The target is an outer membrane protein beta-barrel domain-containing protein from Flammeovirga.

Target sequence: MKKLLFSVIFLISFYTTISAQTTKRFNYAKQPTGMTLGAYVGDESQFKVGVFSHYVYFSFSSNFASTDGNYTNADLTGGASIQDKGKYGITQYNLGPAIPLFNKEFYGIYIVPQGTYSRKFNILDDGTNKYKGDVVGEWGGAVDLMYVDHSGFTIQLGGSSVSGINIGAGYSF

Starting minibinder sequence: LEEILELLYILLGIKIEELKRLIEELEDVIENEKDEEEKRDKVAEITRQINKTLVDIIMIQMMIMMVKDIMNN

Predicted structure:
Amino acid sequence: MKKLLFSVIFLISFYTTISAQTTKRFNYAKQPTGMTLGAYVGDESQFKVGVFSHYVYFSFSSNFASTDGNYTNADLTGGASIQDKGKYGITQYNLGPAIPLFNKEFYGIYIVPQGTYSRKFNILDDGTNKYKGDVVGEWGGAVDLMYVDHSGFTIQLGGSSVSGINIGAGYSF
Amino acid sequence: LEEILELLYILLGIKIEELKRLIEELEDVIENEKDEEEKRDKVAEITRQINKTLVDIIMIQMMIMMVKDIMNN
Repeated sequence: MKKLLFSVIFLISFYTTISAQTTKRFNYAKQPTGMTLGAYVGDESQFKVGVFSHYVYFSFSSNFASTDGNYTNADLTGGASIQDKGKYGITQYNLGPAIPLFNKEFYGIYIVPQGTYSRKFNILDDGTNKYKGDVVGEWGGAVDLMYVDHSGFTIQLGGSSVSGINIGAGYSF
Repeated sequence: LEEILELLYILLGIKIEELKRLIEELEDVIENEKDEEEKRDKVAEITRQINKTLVDIIMIQMMIMMVKDIMNN
């Protein structure tokens, strides 16, 4: 419920930003360049940092999970009770073109299809220590919408096959 | 894969050289431009280009990081 409320508040903010059109002409609408900060919202939420330039979007996200352990299967096979973690560490890279969908004098909207590469590891718990499981790479996809207004203010919303829904904000200059 | 990484390092070098050139141009405008309004306009434009080049450098560095991670796993 709280995640739904957050999403509704974000959408209202995004809608009001679009409605507050600025009057100052600028030539940045054709080639936005800047940065975003945001989050993937999911079982393991991730902080996301993105950059866009030359109609290319690239971002990095991670939940910055840490563990105590060096080993996984060898240390746990013989004696430790295997514990269902449900917890994991993840780092994800996202890359794709920022394709202009609407280009107006005072704002632009871009669709951003992306390829994604993530590295996950399960967190294994033997009751005393937390261990890093094997790192597994996974390819996926994502699609974001990116709004950039004439002043450079940027809003981003989308979804990833691996990491779920993301929201973000940034600035184009 | 290693070819992509080499390309990214080459692009990074190109962007760093572009950054150096832009900084030199900025210094030249600050020192030599006589018209105060023209000077202000040129400084603003060069500064904007510097910022765009810095974003490009950051993007290339992040791509290098991604490629290295893919190569290792």

All structures and binding changes described here are computational predictions, not experimental observations.

## Round 1: R48Q

The starting design is the first template, the best design so far. Its R48, in helix 2, only grazes target Y28 and F173. Predicted affinity after R48Q stands level with that of the template, which is retained. Q48 packs against target F26, and binder D41 gains a salt bridge to target R25, but these contacts apparently add little.

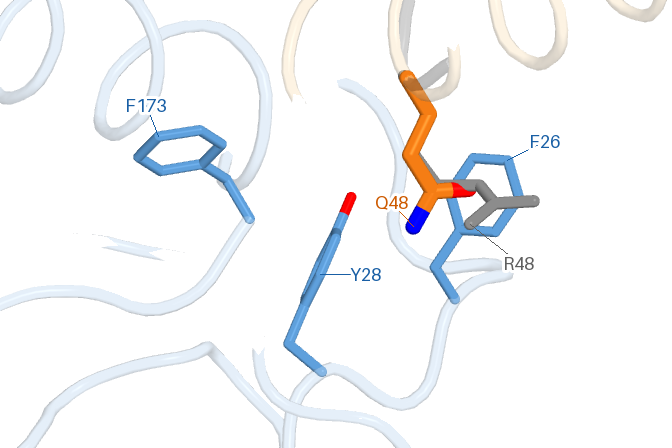
R48Q near target F26, Y28 and F173, with the old side chain gray, the new one orange and target residues blue. Each close-up shows one of several predicted models, with close polar atoms joined by dashes; the description keeps to bonds found in a majority of the models.

## Round 2: R48Q/K52R/L54K

R48Q returns with two further helix 2 substitutions. Binder K52 hydrogen-bonds to and packs against target T33, while binder L54 has no stable contact. The variant's predicted grip tightens, and it becomes the template. In a shifted pose, R52 hydrogen-bonds to the backbone of target Q31 and F173, and K54 lies against target F10 and F14. Since R48Q alone is neutral, the gain probably involves one or both of the other substitutions.

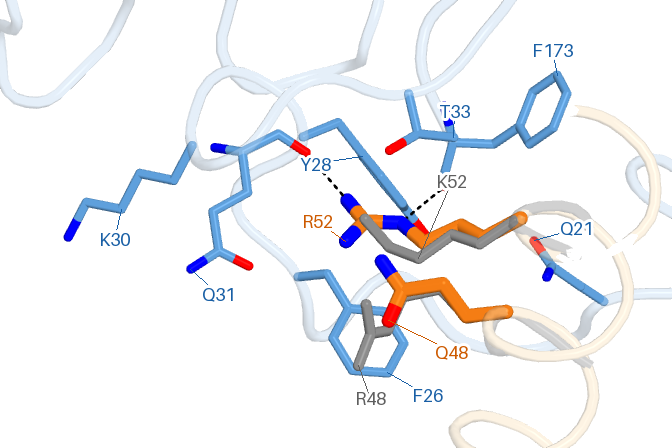
K52R and R48Q with target F26, Q31, T33 and F173.

## Round 3: M59I

Binder M59, in helix 2, rests on target strand residues V51, F52, S53, V56 and F58. The expected effect of M59I on affinity is detrimental. Isoleucine keeps the contacts with target V51, F52 and S53 but misses V56 and F58, suggesting that a shorter, branched side chain cannot span this patch.

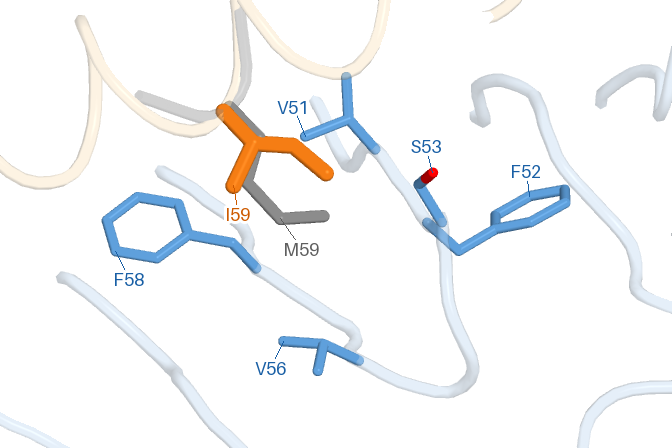
M59I with target V51, F52, S53, V56 and F58.

## Round 4: V55F/M66F/D69Y

Along helix 2, V55 touches target F14, T33, G34 and F173, and M66 touches target F58 and Y93. Binder D69 hydrogen-bonds to target Y93 and, through a backbone interaction, to R119. Engineered into the template, these substitutions are predicted to loosen binding greatly. The variant cannot be placed reliably on the target. The aromatic rings may crowd the interface, but none can be blamed individually.

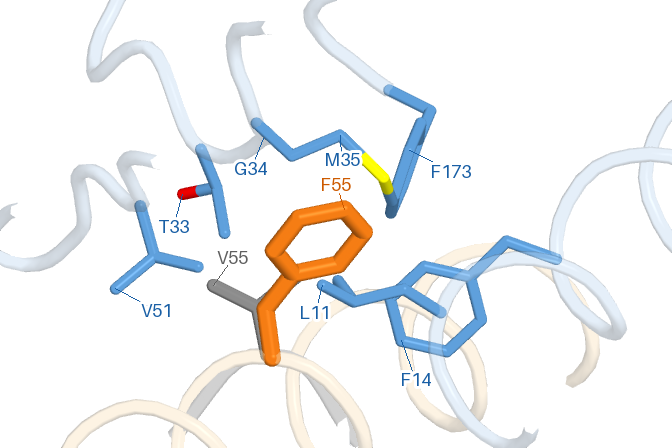
V55F laid onto the template's pose, near target F14, T33, G34 and F173.

## Round 5: R52M

Binder R52 packs against target T33 and F173 and hydrogen-bonds to the Q31 and F173 backbone. Computed affinity after R52M falls below that of the template. Methionine lies against target Y28, T33 and F173 but cannot donate side-chain hydrogen bonds, a likely cause of the decline. The salt bridge from binder D41 to target R25 also disappears.

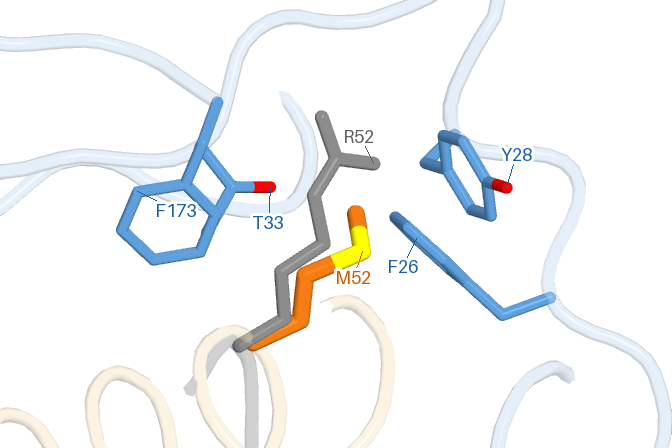
R52M with target F26, Y28, T33 and F173.

## Round 6: M59R

Arginine replaces the methionine covering the strand patch from target V51 to F58. The modelled grip loosens sharply. R59 retains some packing and hydrogen-bonds to target S53 and the V56 backbone, while binder R52 loses its hydrogen bonds. The new bonds probably cannot repay the cost of burying a charge on a largely nonpolar surface.

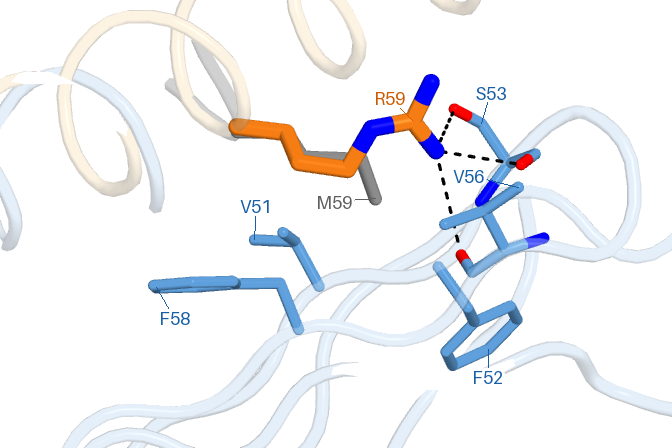
M59R with target V51, F52, S53, V56 and F58.

## Round 7: R52F

Phenylalanine replaces the arginine that bonds to the backbone of target Q31 and F173. The predicted effect on affinity is detrimental. The ring packs against target Y28, T33 and F173, and the pose shifts, bringing binder L1 and I4 against target I9. As with methionine, extra nonpolar contact seems a poor exchange for the hydrogen bonds.

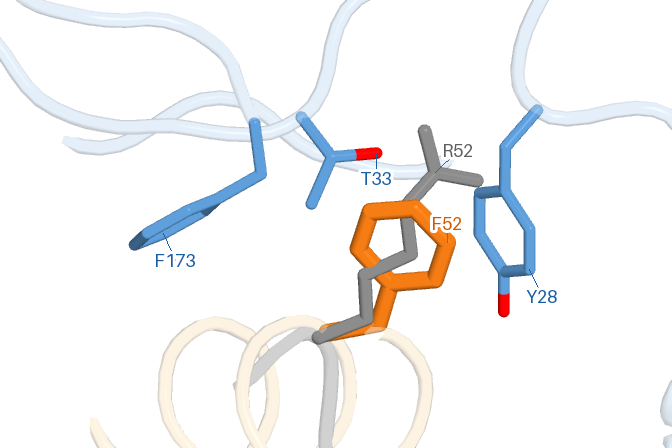
R52F with target Y28, T33 and F173.

## Round 8: R52N

The same arginine, lying across target T33 and F173, becomes asparagine. R52N is predicted to weaken the template's binding. The pose shifts, and N52 touches only target T33. Polarity alone appears insufficient, probably because asparagine is too short to reach the backbone groups that arginine binds.

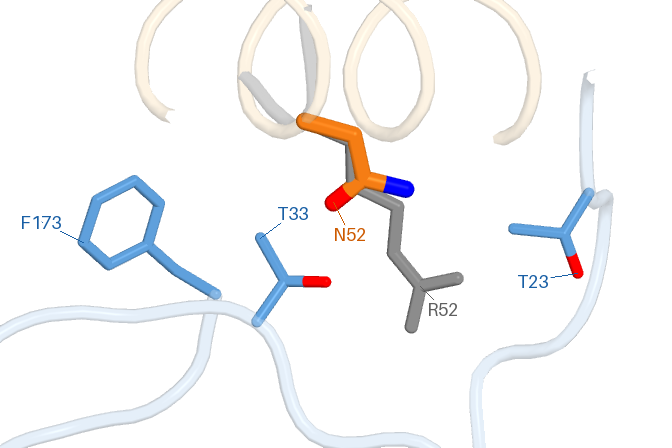
R52N with target T23, T33 and F173.

## Round 9: Y9L/L19Y/M65R

Binder Y9 and L19, in helix 1, have no lasting target contact, while M65 in helix 2 packs against target F60 and Y93. Predicted affinity stays about level with that of the template, which is kept. The new helix 1 residues also make no stable contact, and R65 merely brushes target Y93. The packing of M65 thus seems dispensable, at least in this combination.

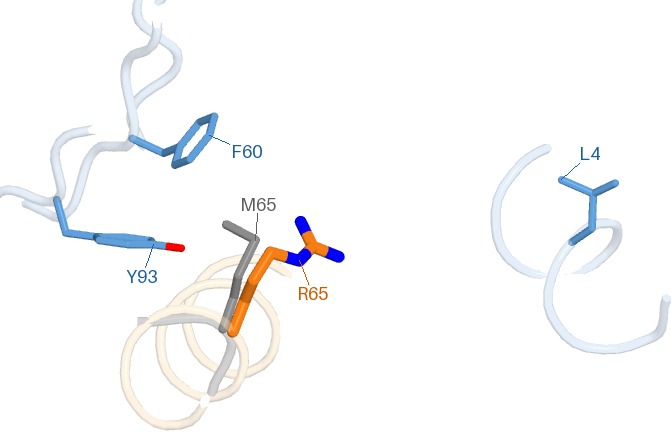
M65R with target L4, F60 and Y93.

## Round 10: R52K/D69E/I70S

Binder R52 bonds to the target backbone, D69 engages target Y93 and R119, and I70 packs against target Y117 and W139. The variant's computed grip loosens greatly. K52 keeps the bond to target Q31 and adds one to T33, but loses that to F173. E69 trades its hydrogen bonds for a salt bridge to target R119, and S70 has no stable contact. Lost packing on the aromatic pair plausibly contributes, although no substitution is isolated.

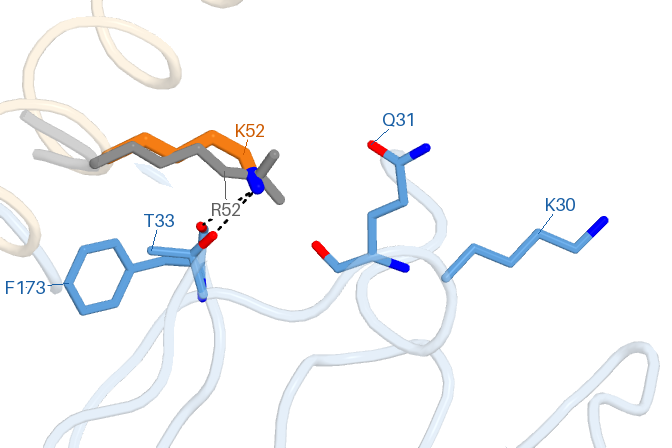
R52K with target K30, Q31, T33 and F173.

## Round 11: K54L/I58V/M59V

Binder K54 and I58 both lie against target F10 and F14, and M59 covers the strand patch. The expected effect on affinity is strongly detrimental. No dependable pose emerges, so new contacts cannot be read. Shortening M59 is a plausible contributor given M59I, but the other substitutions may also matter.

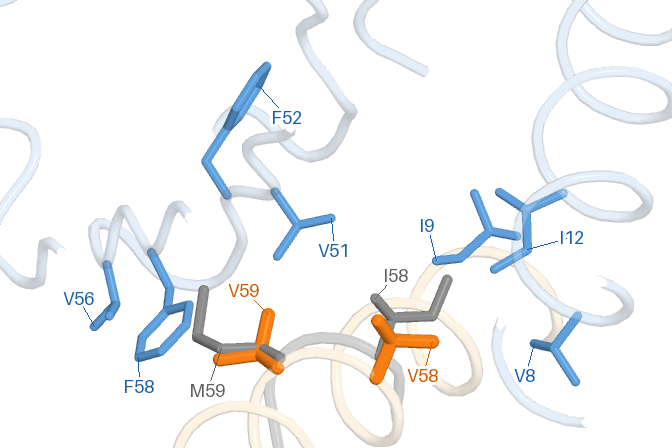
M59V and I58V with target I9, I12, V51, F52, V56 and F58.

## Round 12: A44R/Q61S/D69G

In helix 2, A44 grazes target T23 and F26, Q61 has no stable contact, and D69 bonds to target Y93 and R119. Together, the substitutions are predicted to loosen binding greatly. R44 and S61 find no steady partner, G69 only skims target R119, and binder M62 and M65 lose packing. Glycine removes the aspartate side chain and may destabilize the helix, though its share of the loss is unknown.

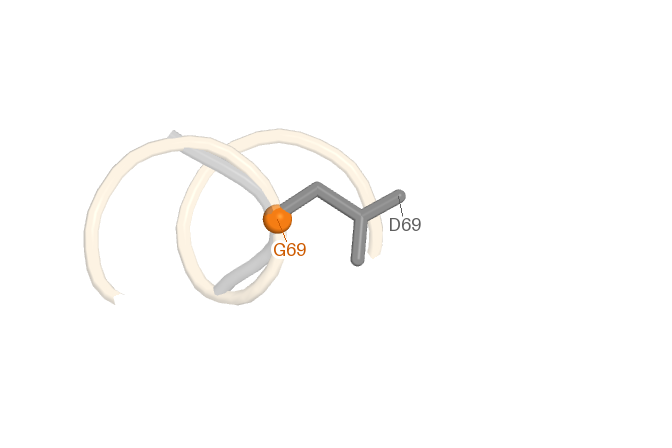
D69G, with no target residue close enough to be drawn.

## Round 13: Q61L

Binder Q61, which makes no persistent target contact, becomes leucine. Predicted affinity rises above that of the template, and Q61L is carried forward. L61 only brushes target F6, too little to explain the gain directly. Leucine may instead help seat the helix: binder T47 now packs against target A20, V55 reaches target M35, and R52 bonds to the target K30 backbone.

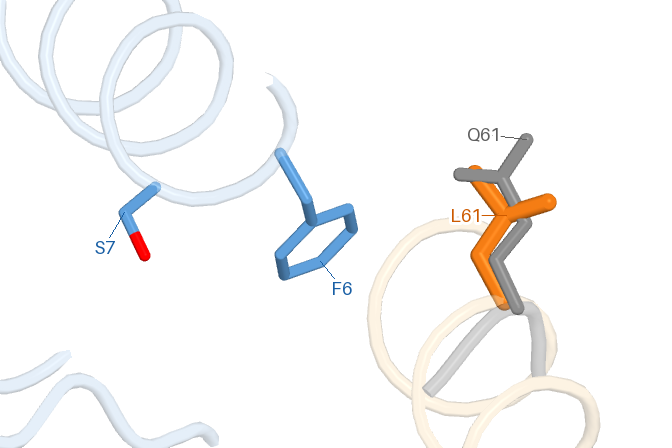
Q61L with target F6 and S7.

## Round 14: E45K

Binder E45, in helix 2, lightly touches target F26. With this charge reversed, the modelled grip loosens. K45 makes the same marginal contact, so local packing does not explain the result. Elsewhere, binder R52 and K54 lose hydrogen bonds to target K30 and T17, respectively. A positive charge may be unwelcome near the target's basic K24 and R25 loop.

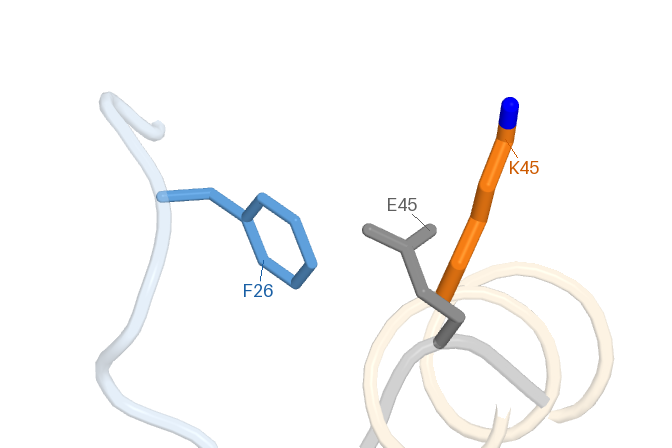
E45K with target F26.

## Round 15: M66I

Binder M66 packs against target F58 and Y93. The computed effect of M66I on affinity is detrimental. Isoleucine keeps both partners, but binder M62 loses target F60 and binder I70 loses target W139. The branched side chain may disturb the fit of the neighbouring helical turns.

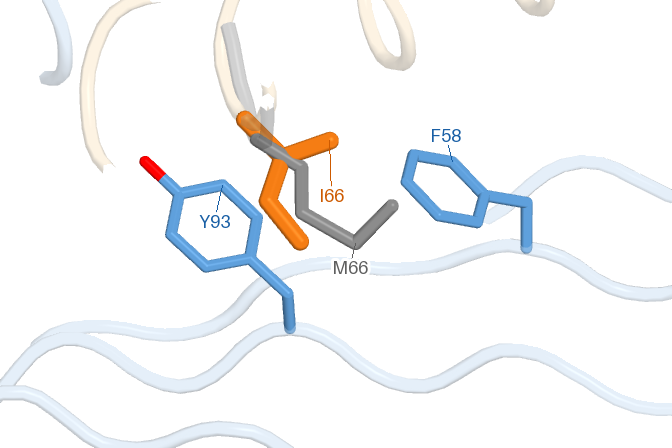
M66I with target F58 and Y93.

## Round 16: D41E

Binder D41, in helix 2, forms salt bridges with target K24 and R25. Introduced into the template, D41E is predicted to preserve binding, and it is not adopted. E41 scarcely contacts target R25, suggesting that these salt bridges contribute little, though the negative charge itself is retained.

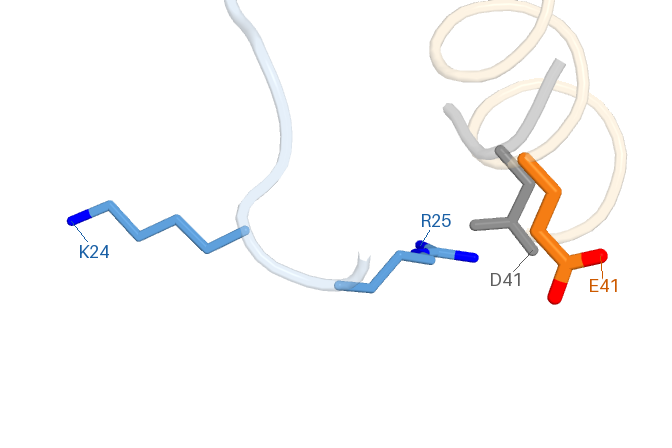
D41E with target K24 and R25.

## Round 17: M59Q

Glutamine replaces the methionine spanning target V51, F52, S53, V56 and F58. Predicted affinity drops far below that of the template. Q59 hydrogen-bonds to the backbone of target V51 and V56 but packs only against V51, and binder T47, R52 and K54 lose contacts. With M59I and M59R, this suggests that the site needs both reach and nonpolar character.

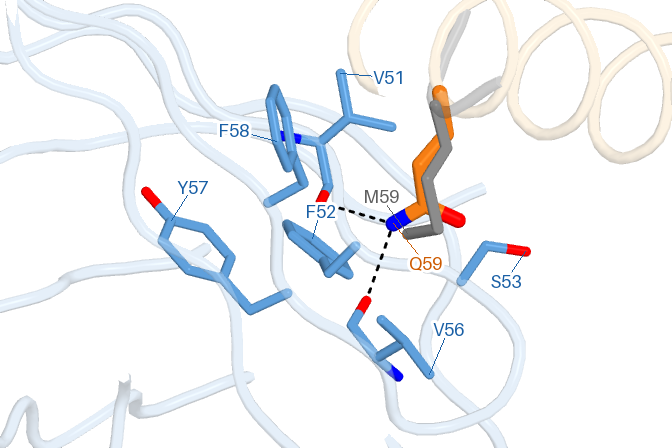
M59Q with target V51, F52, S53, V56 and F58.

## Final design

The best design is the round 13 template, carrying R48Q/K52R/L54K/Q61L. It is predicted to bind far better than the starting design, with a confidently modelled interface.

Final sequence: LEEILELLYILLGIKIEELKRLIEELEDVIENEKDEEEKRDKVAEITQQINRTKVDIIMILMMIMMVKDIMNN

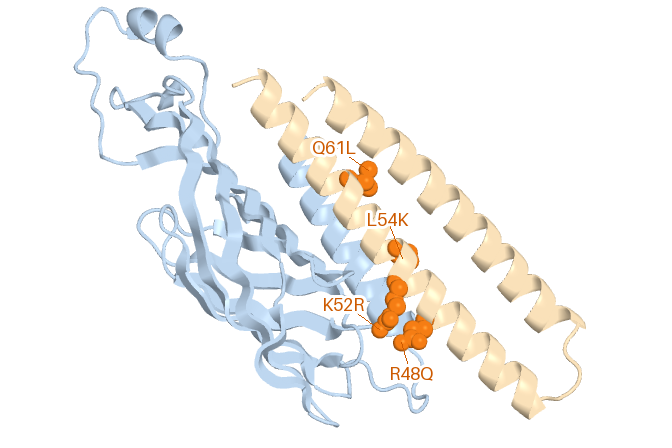
The final complex, with the target pale blue, the binder pale orange and side chains that differ from the start as orange spheres.

## What the predictions favor

Helix 2 carries the interface. The predictions favor long, flexible, nonpolar side chains at its centre: methionine at binder position 59, across target V51, V56 and F58, and at 66, against target F58 and Y93. Binder V55, I58, M62 and M63 extend this surface, although none is tested alone. Position 52 favors arginine, which reaches the backbone of target K30, Q31 and F173, and position 61 favors leucine over glutamine.

Near the helix end, binder D69 pairs with target K3, Y93 and R119, and I70 covers target Y117 and W139. Both seem worth keeping, though the evidence comes only from combined substitutions. Binder positions 9, 19, 41, 48 and 65 appear tolerant of the changes tried.

The predictions argue against isoleucine at binder positions 59 and 66, polar or charged residues at 59, nonpolar or short residues at 52, lysine at 45, and aromatic residues introduced together at 55, 66 and 69.